The target is a bacterial isochorismatase-like domain-containing protein: MTPANAAIVLVDHQPGVLAMASSLPAKTITTNTAVLAKLGEELGIPLVITSTRENLDFLGTNFVEIQKAAPKAYASRIKRAGTLNAFDDKAFVSAVKNTGRPNLIMAGLITDVCLFHSVSSAIKAGYKVYVVADASGSTTTLADAVTYDRMRDMGAIITTTFGVLFELYPNLAIPAGQKAEGIASGAFAQ

The starting binder is a 125-residue nanobody: QVQLVESGGGLVQAGGSLRLSCAASGSTDSLVLMGWYRQAPGKQRELVAAIFTGGKTLYADSVKGRFTISRGNAKNTVYLQMNSLSVEDTAVYYCAAVELEIDLRRGLMIYTDYWGQGTQVTVSS

The predicted pose of the binder on its target:
């Protein structure tokens, strides 16, 4: 994948959903998700953000790290009423299609529920899917491990936030690569 | 299928403290959070604090730094420690629990809430 042929898709990164995702430290998930959001917002990679059931106050909207990192994409987020699979929501499907991008960099909560079903549908729809494991999580590490194996068997590539960064911007000597490296270095300073 | 029993409410002077407790019984394996809501006369019920089964907590902005939610040795009991109380904290406090069910046939995540009967907290000046 390249910056010209990829889009970023963030599924249900909300405080209440994150609170159920014990498989990684919450700070790891929020920091890495913010990196992905900044790559979209600051480097022009199309970014689709979705949330579920924002009317439930214990879930909230997308967590503040996303709001700060990608205010435009956050303002345009797809608010789903309760569909478990994001691809069952017509507005979400349209938003992803409107990116015009054949490669999807996907992360989400929780790994074996909304993320898994959304990845499955994306692959069936003909997208090449890259799943960012360190911006995702579930209730247990076993749930993550089993689910990533299933996603791989379906043709997804399981990767990390820095794996995405260096695949998109492999030349750190040019301005775009220097900007991407700066975003990643800023996340470590947090 | 989940029953919630609250205790610990009462009358307290401003600046004082109270500790609420809530015990859940029944089919508790699917609970994803327990917490506290409050409703003052003439106002909408609002979330005060919640604790998730993984241990993470949420607080309303109005209570941050003053209230602490915690879980007892058994996972089915939660406590709300309320410090530095003011007259604006006067309300009926409800224990709540939320169950998550995944309905694969309909492709839906279904949240079901359970409520206690409420306990009055009154803060006098």

Numbering runs sequentially along each chain and follows no antibody scheme. All structures and outcomes here are computed, not measured.

The site has three parts. A target helix bearing Gly16, Ala19 and Met20 meets the binder's Val32, Phe52 and Lys56. A target loop presents Phe58 to the binder's Leu33, Leu58, Val98 and Tyr111, and Asp57 to framework residues Tyr37 and Leu47. Finally, CDR3 lies across target Leu84 and Val113, its backbone hydrogen bonding to target Arg53 and Leu84. Each design is compared with the incumbent, the best one so far.

## Design 1: G54T

All told, the G54T variant is predicted to bind more strongly, and it becomes the incumbent. Gly54 in CDR2 only grazes target Ser22, whereas threonine hydrogen bonds to the backbone of target Ala19 and rests against Met20 and Ser22. Its hydroxyl and methyl seem well matched to a helix end offering both exposed backbone and nonpolar surface.

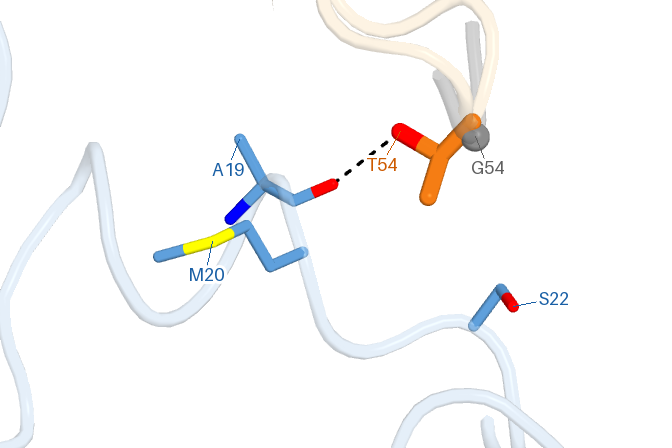
G54T beside target Ala19, Met20 and Ser22, with the old residue gray, the new one orange and the target blue. Here and below, any dashes link polar atoms that lie close in one sampled model; the text follows the consensus of the predictions, so the two can differ.

## Design 2: L33F+L108I

Predicted engagement by L33F+L108I wanes sharply, and the incumbent stays. Leu33 in CDR1 lies against target Phe58, while Leu108 in CDR3 skims target Gly82, Thr83 and Leu84. The variant cannot be placed reliably. A ring at 33 may crowd the target's Phe58, but neither substitution is tested alone.

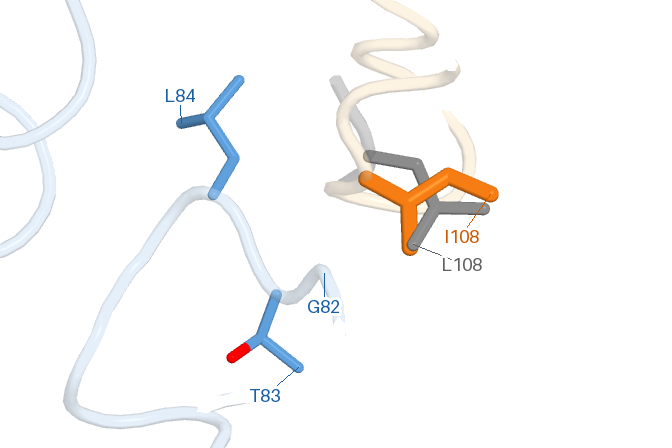
L108I beside target Gly82, Thr83 and Leu84.

## Design 3: K56R+L58K

The K56R+L58K variant's modelled engagement fades, so neither substitution is kept. In CDR2, Arg56 retains the lysine's contact with target Ala19, reaches Ala26 and hydrogen bonds to the backbone of Leu18, Ala21 and Leu24. Binder Lys58 trades light contact with target Pro15 and Phe58 for a hydrogen bond to the Asp57 backbone, and binder Phe52 loses target Met20. The new bonds apparently fail to repay the lost nonpolar contact.

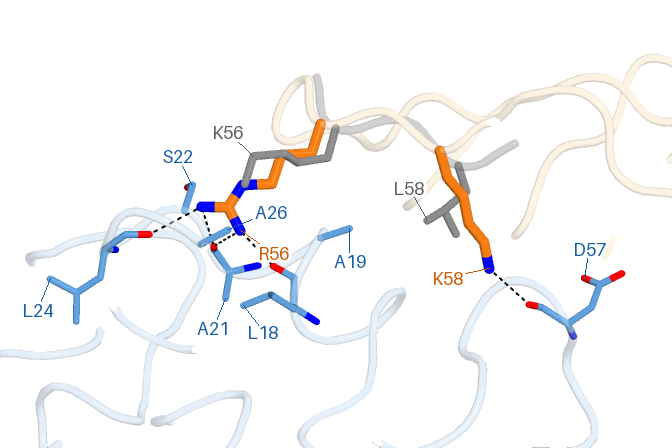
K56R+L58K with target Leu18, Ala19, Ala21, Ser22, Leu24, Ala26 and Asp57.

## Design 4: L58M+M109L

With L58M+M109L, predicted binding goes up, and both substitutions join the incumbent. Binder Met58 settles against target Pro15 and Phe58, which leucine only brushed, plausibly because it is longer and more flexible. In CDR3, Leu109 keeps the backbone bond to target Arg53 and the contact with Leu84, and adds a main-chain hydrogen bond with Gly82. This design alone cannot divide the credit.

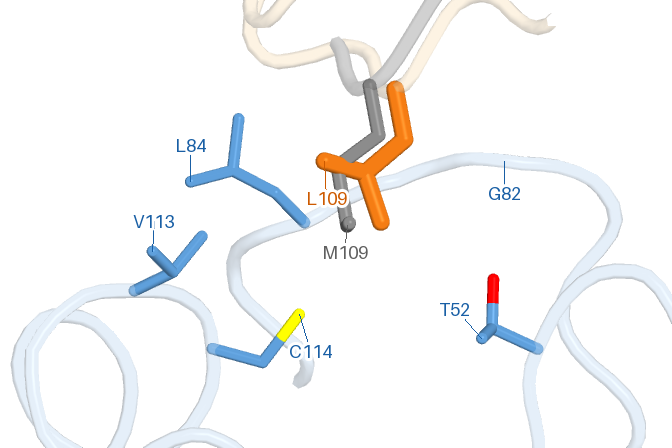
M109L among target Thr52, Gly82, Leu84, Val113 and Cys114.

## Design 5: L109F+Y111S

Overall, L109F+Y111S is predicted to bind far more weakly and is set aside. Binder Phe109 keeps its backbone bonds and adds packing against target Thr52, Arg53 and Cys114. But where binder Tyr111 covered target Arg53, Leu56, Phe58 and Leu59, serine reaches only Leu56. Losing that ring is a plausible cause, though Phe109 may contribute.

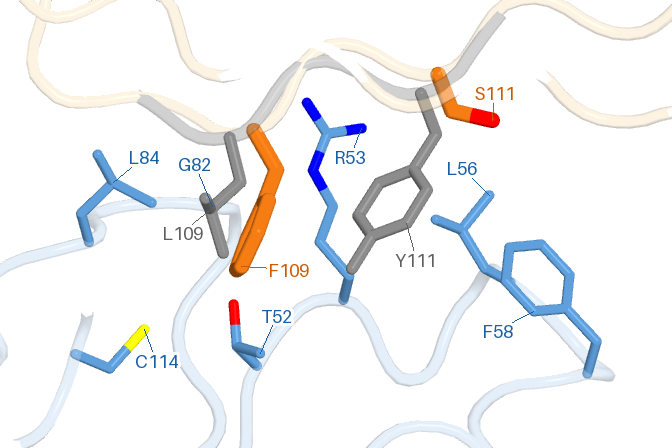
L109F+Y111S with target Thr52, Arg53, Leu56, Phe58, Gly82, Leu84 and Cys114.

## Design 6: T54I+V98L

Computed engagement by T54I+V98L falls steeply, and the incumbent stands. No dependable pose emerges, so the reasons are conjecture. Isoleucine lacks the hydroxyl that binder Thr54 offers the target's Ala19 backbone, and leucine may be too large where binder Val98 meets target Phe58.

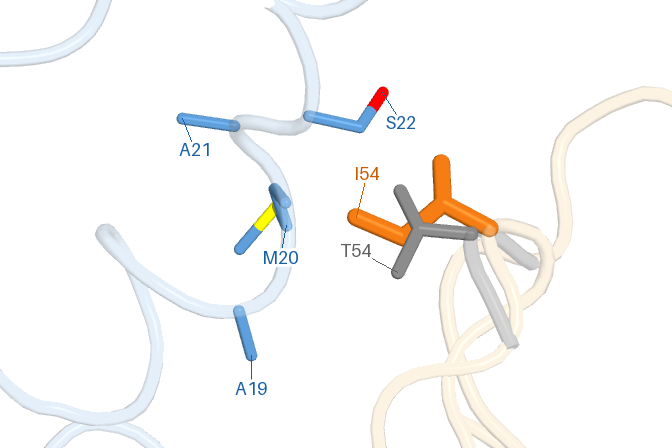
T54I laid onto the earlier design's pose, with target Ala19, Met20, Ala21 and Ser22.

## Design 7: L33K+V98L

The L33K+V98L variant's engagement is expected to fade severely, and it is dropped. Binder Leu33 and Val98 both touch target Phe58, and the variant has no trustworthy pose. Charge beside that ring or extra bulk could be responsible. V98L is shared with the previous design but is not isolated in either.

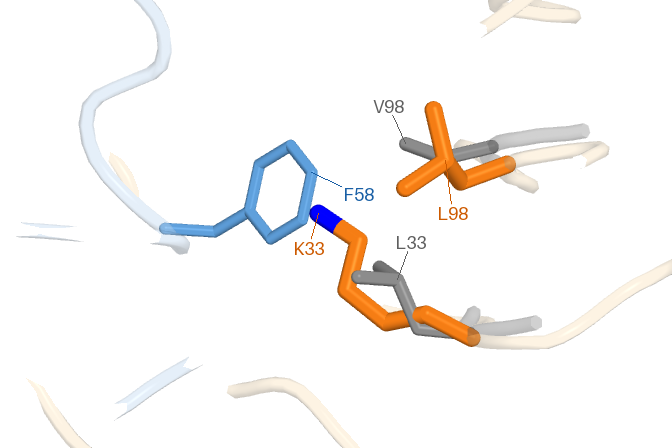
L33K+V98L around target Phe58.

## Design 8: L108E+L109F

With L108E+L109F, predicted binding goes far down, leaving the incumbent in place. Binder Glu108 stays at the margin, as leucine did. Phe109 gains target Val113 and Cys114 but loses the main-chain bond to Gly82, while binder Met58 and Ile102 lose target Pro15 and Val113, respectively. The larger ring may wedge the nanobody out of position.

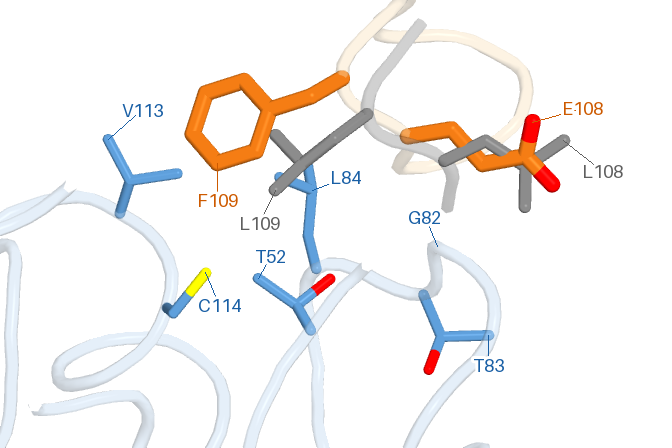
L108E+L109F with target Thr52, Gly82, Thr83, Leu84, Val113 and Cys114.

## Design 9: Y111F

On balance, Y111F is predicted to bind about as well as the incumbent, which keeps its tyrosine. Phenylalanine covers the same target residues, Arg53, Leu56, Phe58 and Leu59, suggesting that the ring matters and the hydroxyl adds little. Elsewhere, binder Lys56 gains a bond to the target's Ala21 backbone and binder Thr54 loses target Ser22.

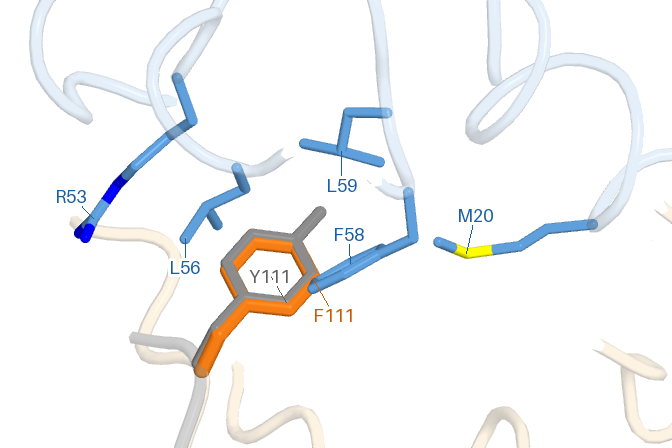
Y111F against target Met20, Arg53, Leu56, Phe58 and Leu59.

## Design 10: S30R

Modelled engagement by S30R persists essentially unchanged, and the substitution is not adopted. Neither serine nor arginine at this CDR1 position makes a lasting target contact, which probably explains the indifference to size and charge.

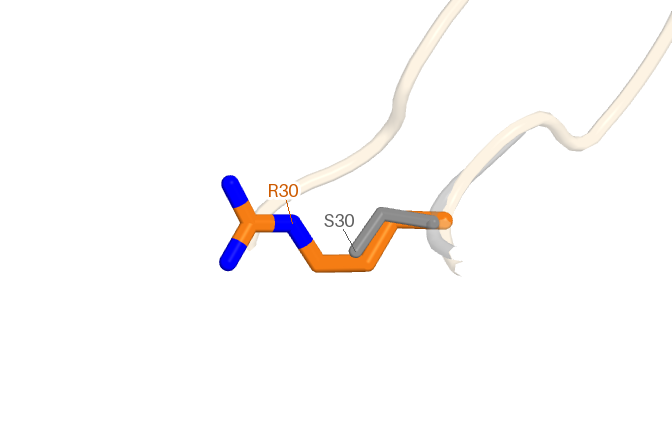
S30R, with no target residue near enough to draw.

## Design 11: F52Q

The F52Q variant's predicted engagement drops sharply, so Phe52 stays. This CDR2 ring lies over target Gly16, Ala19 and Met20, where the small glycine and alanine let a flat group approach the helix closely. Glutamine yields no reliable pose, presumably because a flexible polar chain cannot replace that broad nonpolar face.

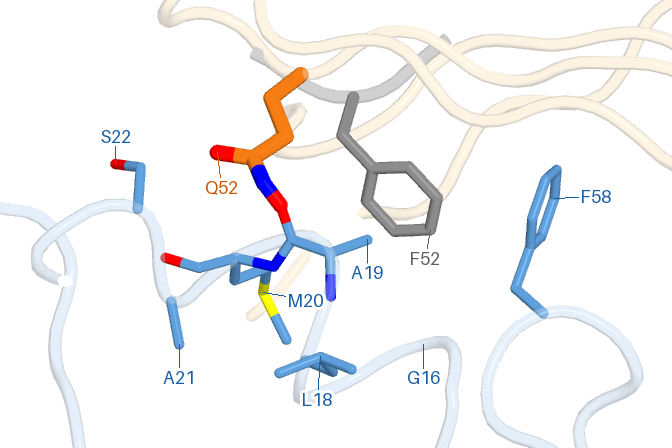
F52Q with target Gly16, Leu18, Ala19, Met20, Ala21, Ser22 and Phe58.

## Design 12: L109S+Y111M

With L109S+Y111M, computed binding goes down a long way, and neither is kept. Binder Ser109 loses the backbone bonds to target Arg53 and Gly82 and merely grazes Leu84, while binder Met111 hardly reaches target Arg53. Binder Tyr37 loses its bond to target Asp57, and binder Phe52 picks up target Phe58. The whole interface seems to shift when both CDR3 side chains change.

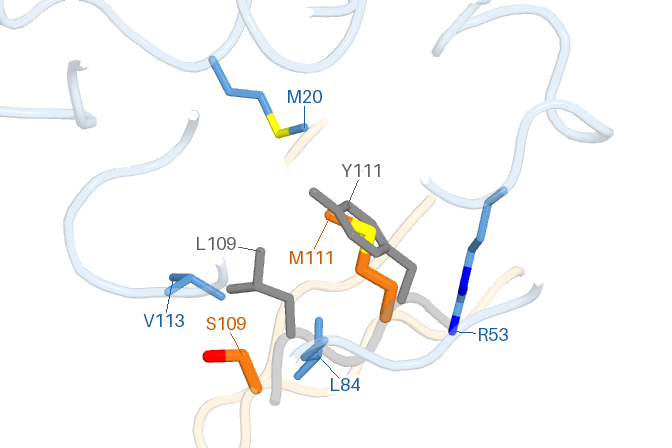
L109S+Y111M, with the old binder laid onto the new pose, beside target Met20, Arg53, Leu84 and Val113.

## Design 13: F52T

All told, F52T is predicted to bind far more weakly, and the incumbent holds. Like glutamine, threonine gives no convincing pose. It is probably too small to cover target Gly16, Ala19 and Met20, and both results point to a need for a large hydrophobic group here.

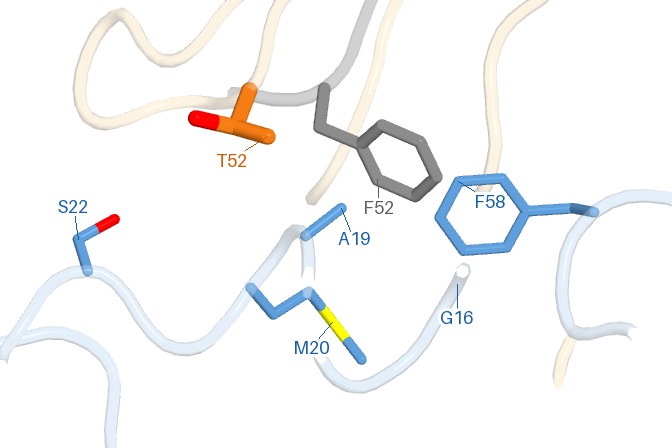
F52T with target Gly16, Ala19, Met20, Ser22 and Phe58.

## Design 14: M58L

Predicted engagement by M58L wanes, so methionine remains. Leucine only skims target Pro15, Gly16 and Phe58, and new contacts from binder Leu47 and Lys56 do not appear to compensate. This reversal isolates one half of design 4 and indicates that binder Met58 contributes in its own right.

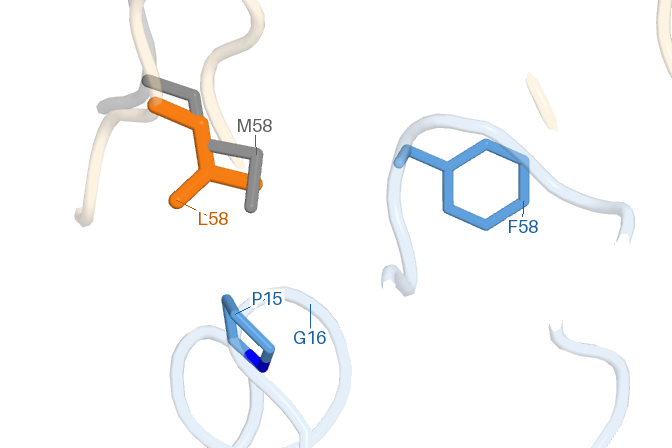
M58L beside target Pro15, Gly16 and Phe58.

## Design 15: M58K

The M58K variant's engagement is expected to fade greatly, and it is discarded. As in design 3, lysine hydrogen bonds to the target's Asp57 backbone instead of lying against Pro15 and Phe58. Lysine has ample reach, so this patch seems to need nonpolar character as well as length.

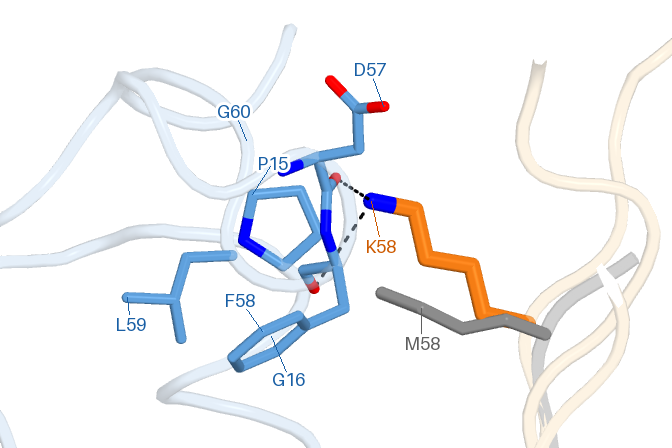
M58K with target Pro15, Gly16, Asp57, Phe58, Leu59 and Gly60.

## Design 16: G107V+Y111V

With G107V+Y111V, modelled binding goes down steeply, and the incumbent is unchanged. Binder Val107 keeps the main-chain bond with target Leu84 and adds packing against Leu84 and His117. Binder Val111, like the earlier serine, retains only target Leu56. The missing ring is again the likelier cause, though replacing a glycine could also strain CDR3.

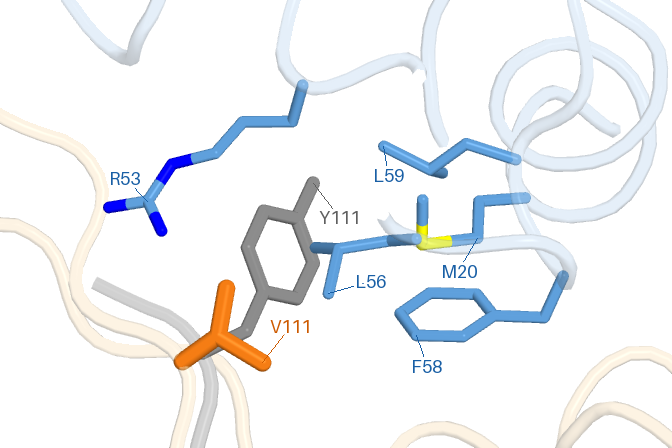
Y111V with target Met20, Arg53, Leu56, Phe58 and Leu59.

## Design 17: D113I

Overall, D113I is predicted to bind more strongly and becomes the incumbent. Asp113 in CDR3 has no stable target contact, whereas isoleucine reaches target Phe58. Binder Leu47 also gains target Asp57 and Phe58, and binder Tyr111 gains target Met20, although binder Thr54 loses target Ser22. Exchanging a carboxylate for a hydrocarbon plausibly extends the nonpolar enclosure around the target's ring.

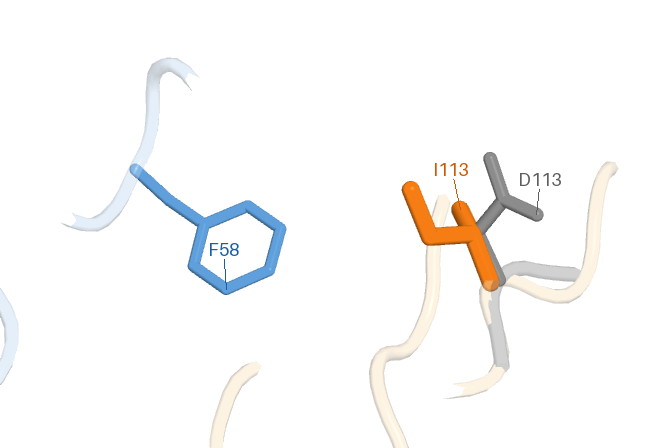
D113I beside target Phe58.

## Design 18: L108E

Computed engagement by L108E holds about steady, and leucine is retained. Either side chain only brushes the target near Gly82 and Leu84, and binder Tyr111 loses target Met20 at no evident cost. This tolerance suggests that L109F drives the loss in design 8, although the incumbent has since changed.

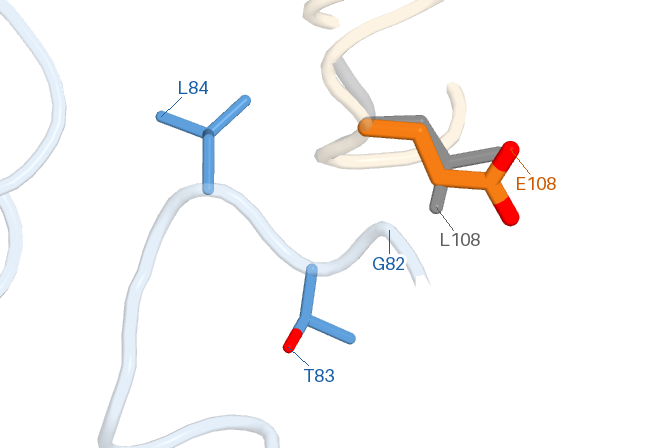
L108E beside target Gly82, Thr83 and Leu84.

## What the target wants

The best of the series is design 17, carrying G54T+L58M+M109L+D113I. Its interface is modelled with confidence, and it is predicted to bind far more strongly than the start.

Its sequence is: QVQLVESGGGLVQAGGSLRLSCAASGSTDSLVLMGWYRQAPGKQRELVAAIFTTGKTMYADSVKGRFTISRGNAKNTVYLQMNSLSVEDTAVYYCAAVELEIDLRRGLLIYTIYWGQGTQVTVSS

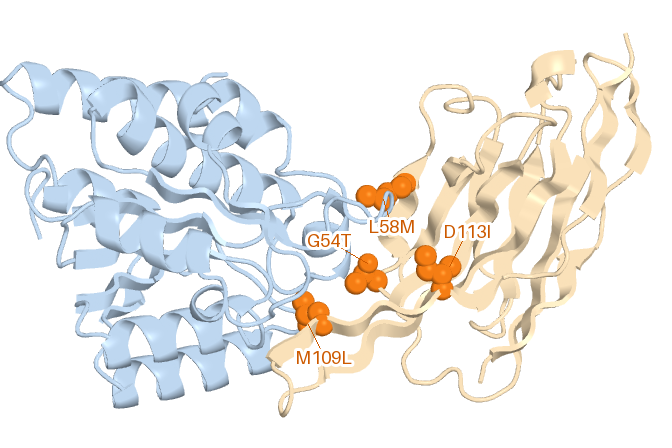
The whole final complex, with the target pale blue, the binder pale orange and the side chains that differ from the start as orange spheres.

The predictions favor a hydrophobic enclosure for target Phe58, formed by the binder's Leu33, Leu47, Met58, Val98, Tyr111 and Ile113, with binder Tyr37 hydrogen bonding to target Asp57 alongside. At binder position 58, methionine outranks leucine and, by a wide margin, lysine. At 113, isoleucine outranks aspartate. Position 111 accepts tyrosine or phenylalanine, and every design lacking that ring fares far worse, though each carries a second substitution.

Against the target helix, they favor the binder's broad Phe52 and a threonine at 54 that can both pack and hydrogen bond. Near target Leu84, the preferred designs keep the backbone bonds from binder positions 107 and 109. Leucine fits at 109, although its advantage over methionine is not established.

The models argue against polar replacements for binder Phe52 and against trading nonpolar packing for a lysine's hydrogen bond at 58. On the weaker evidence of paired substitutions, they also disfavor extra bulk at binder positions 33, 98 and 109, charge at 33 and serine at 109. Binder positions 30 and 108 lie off the interface or at its rim, and each tolerates a charged residue with little predicted effect.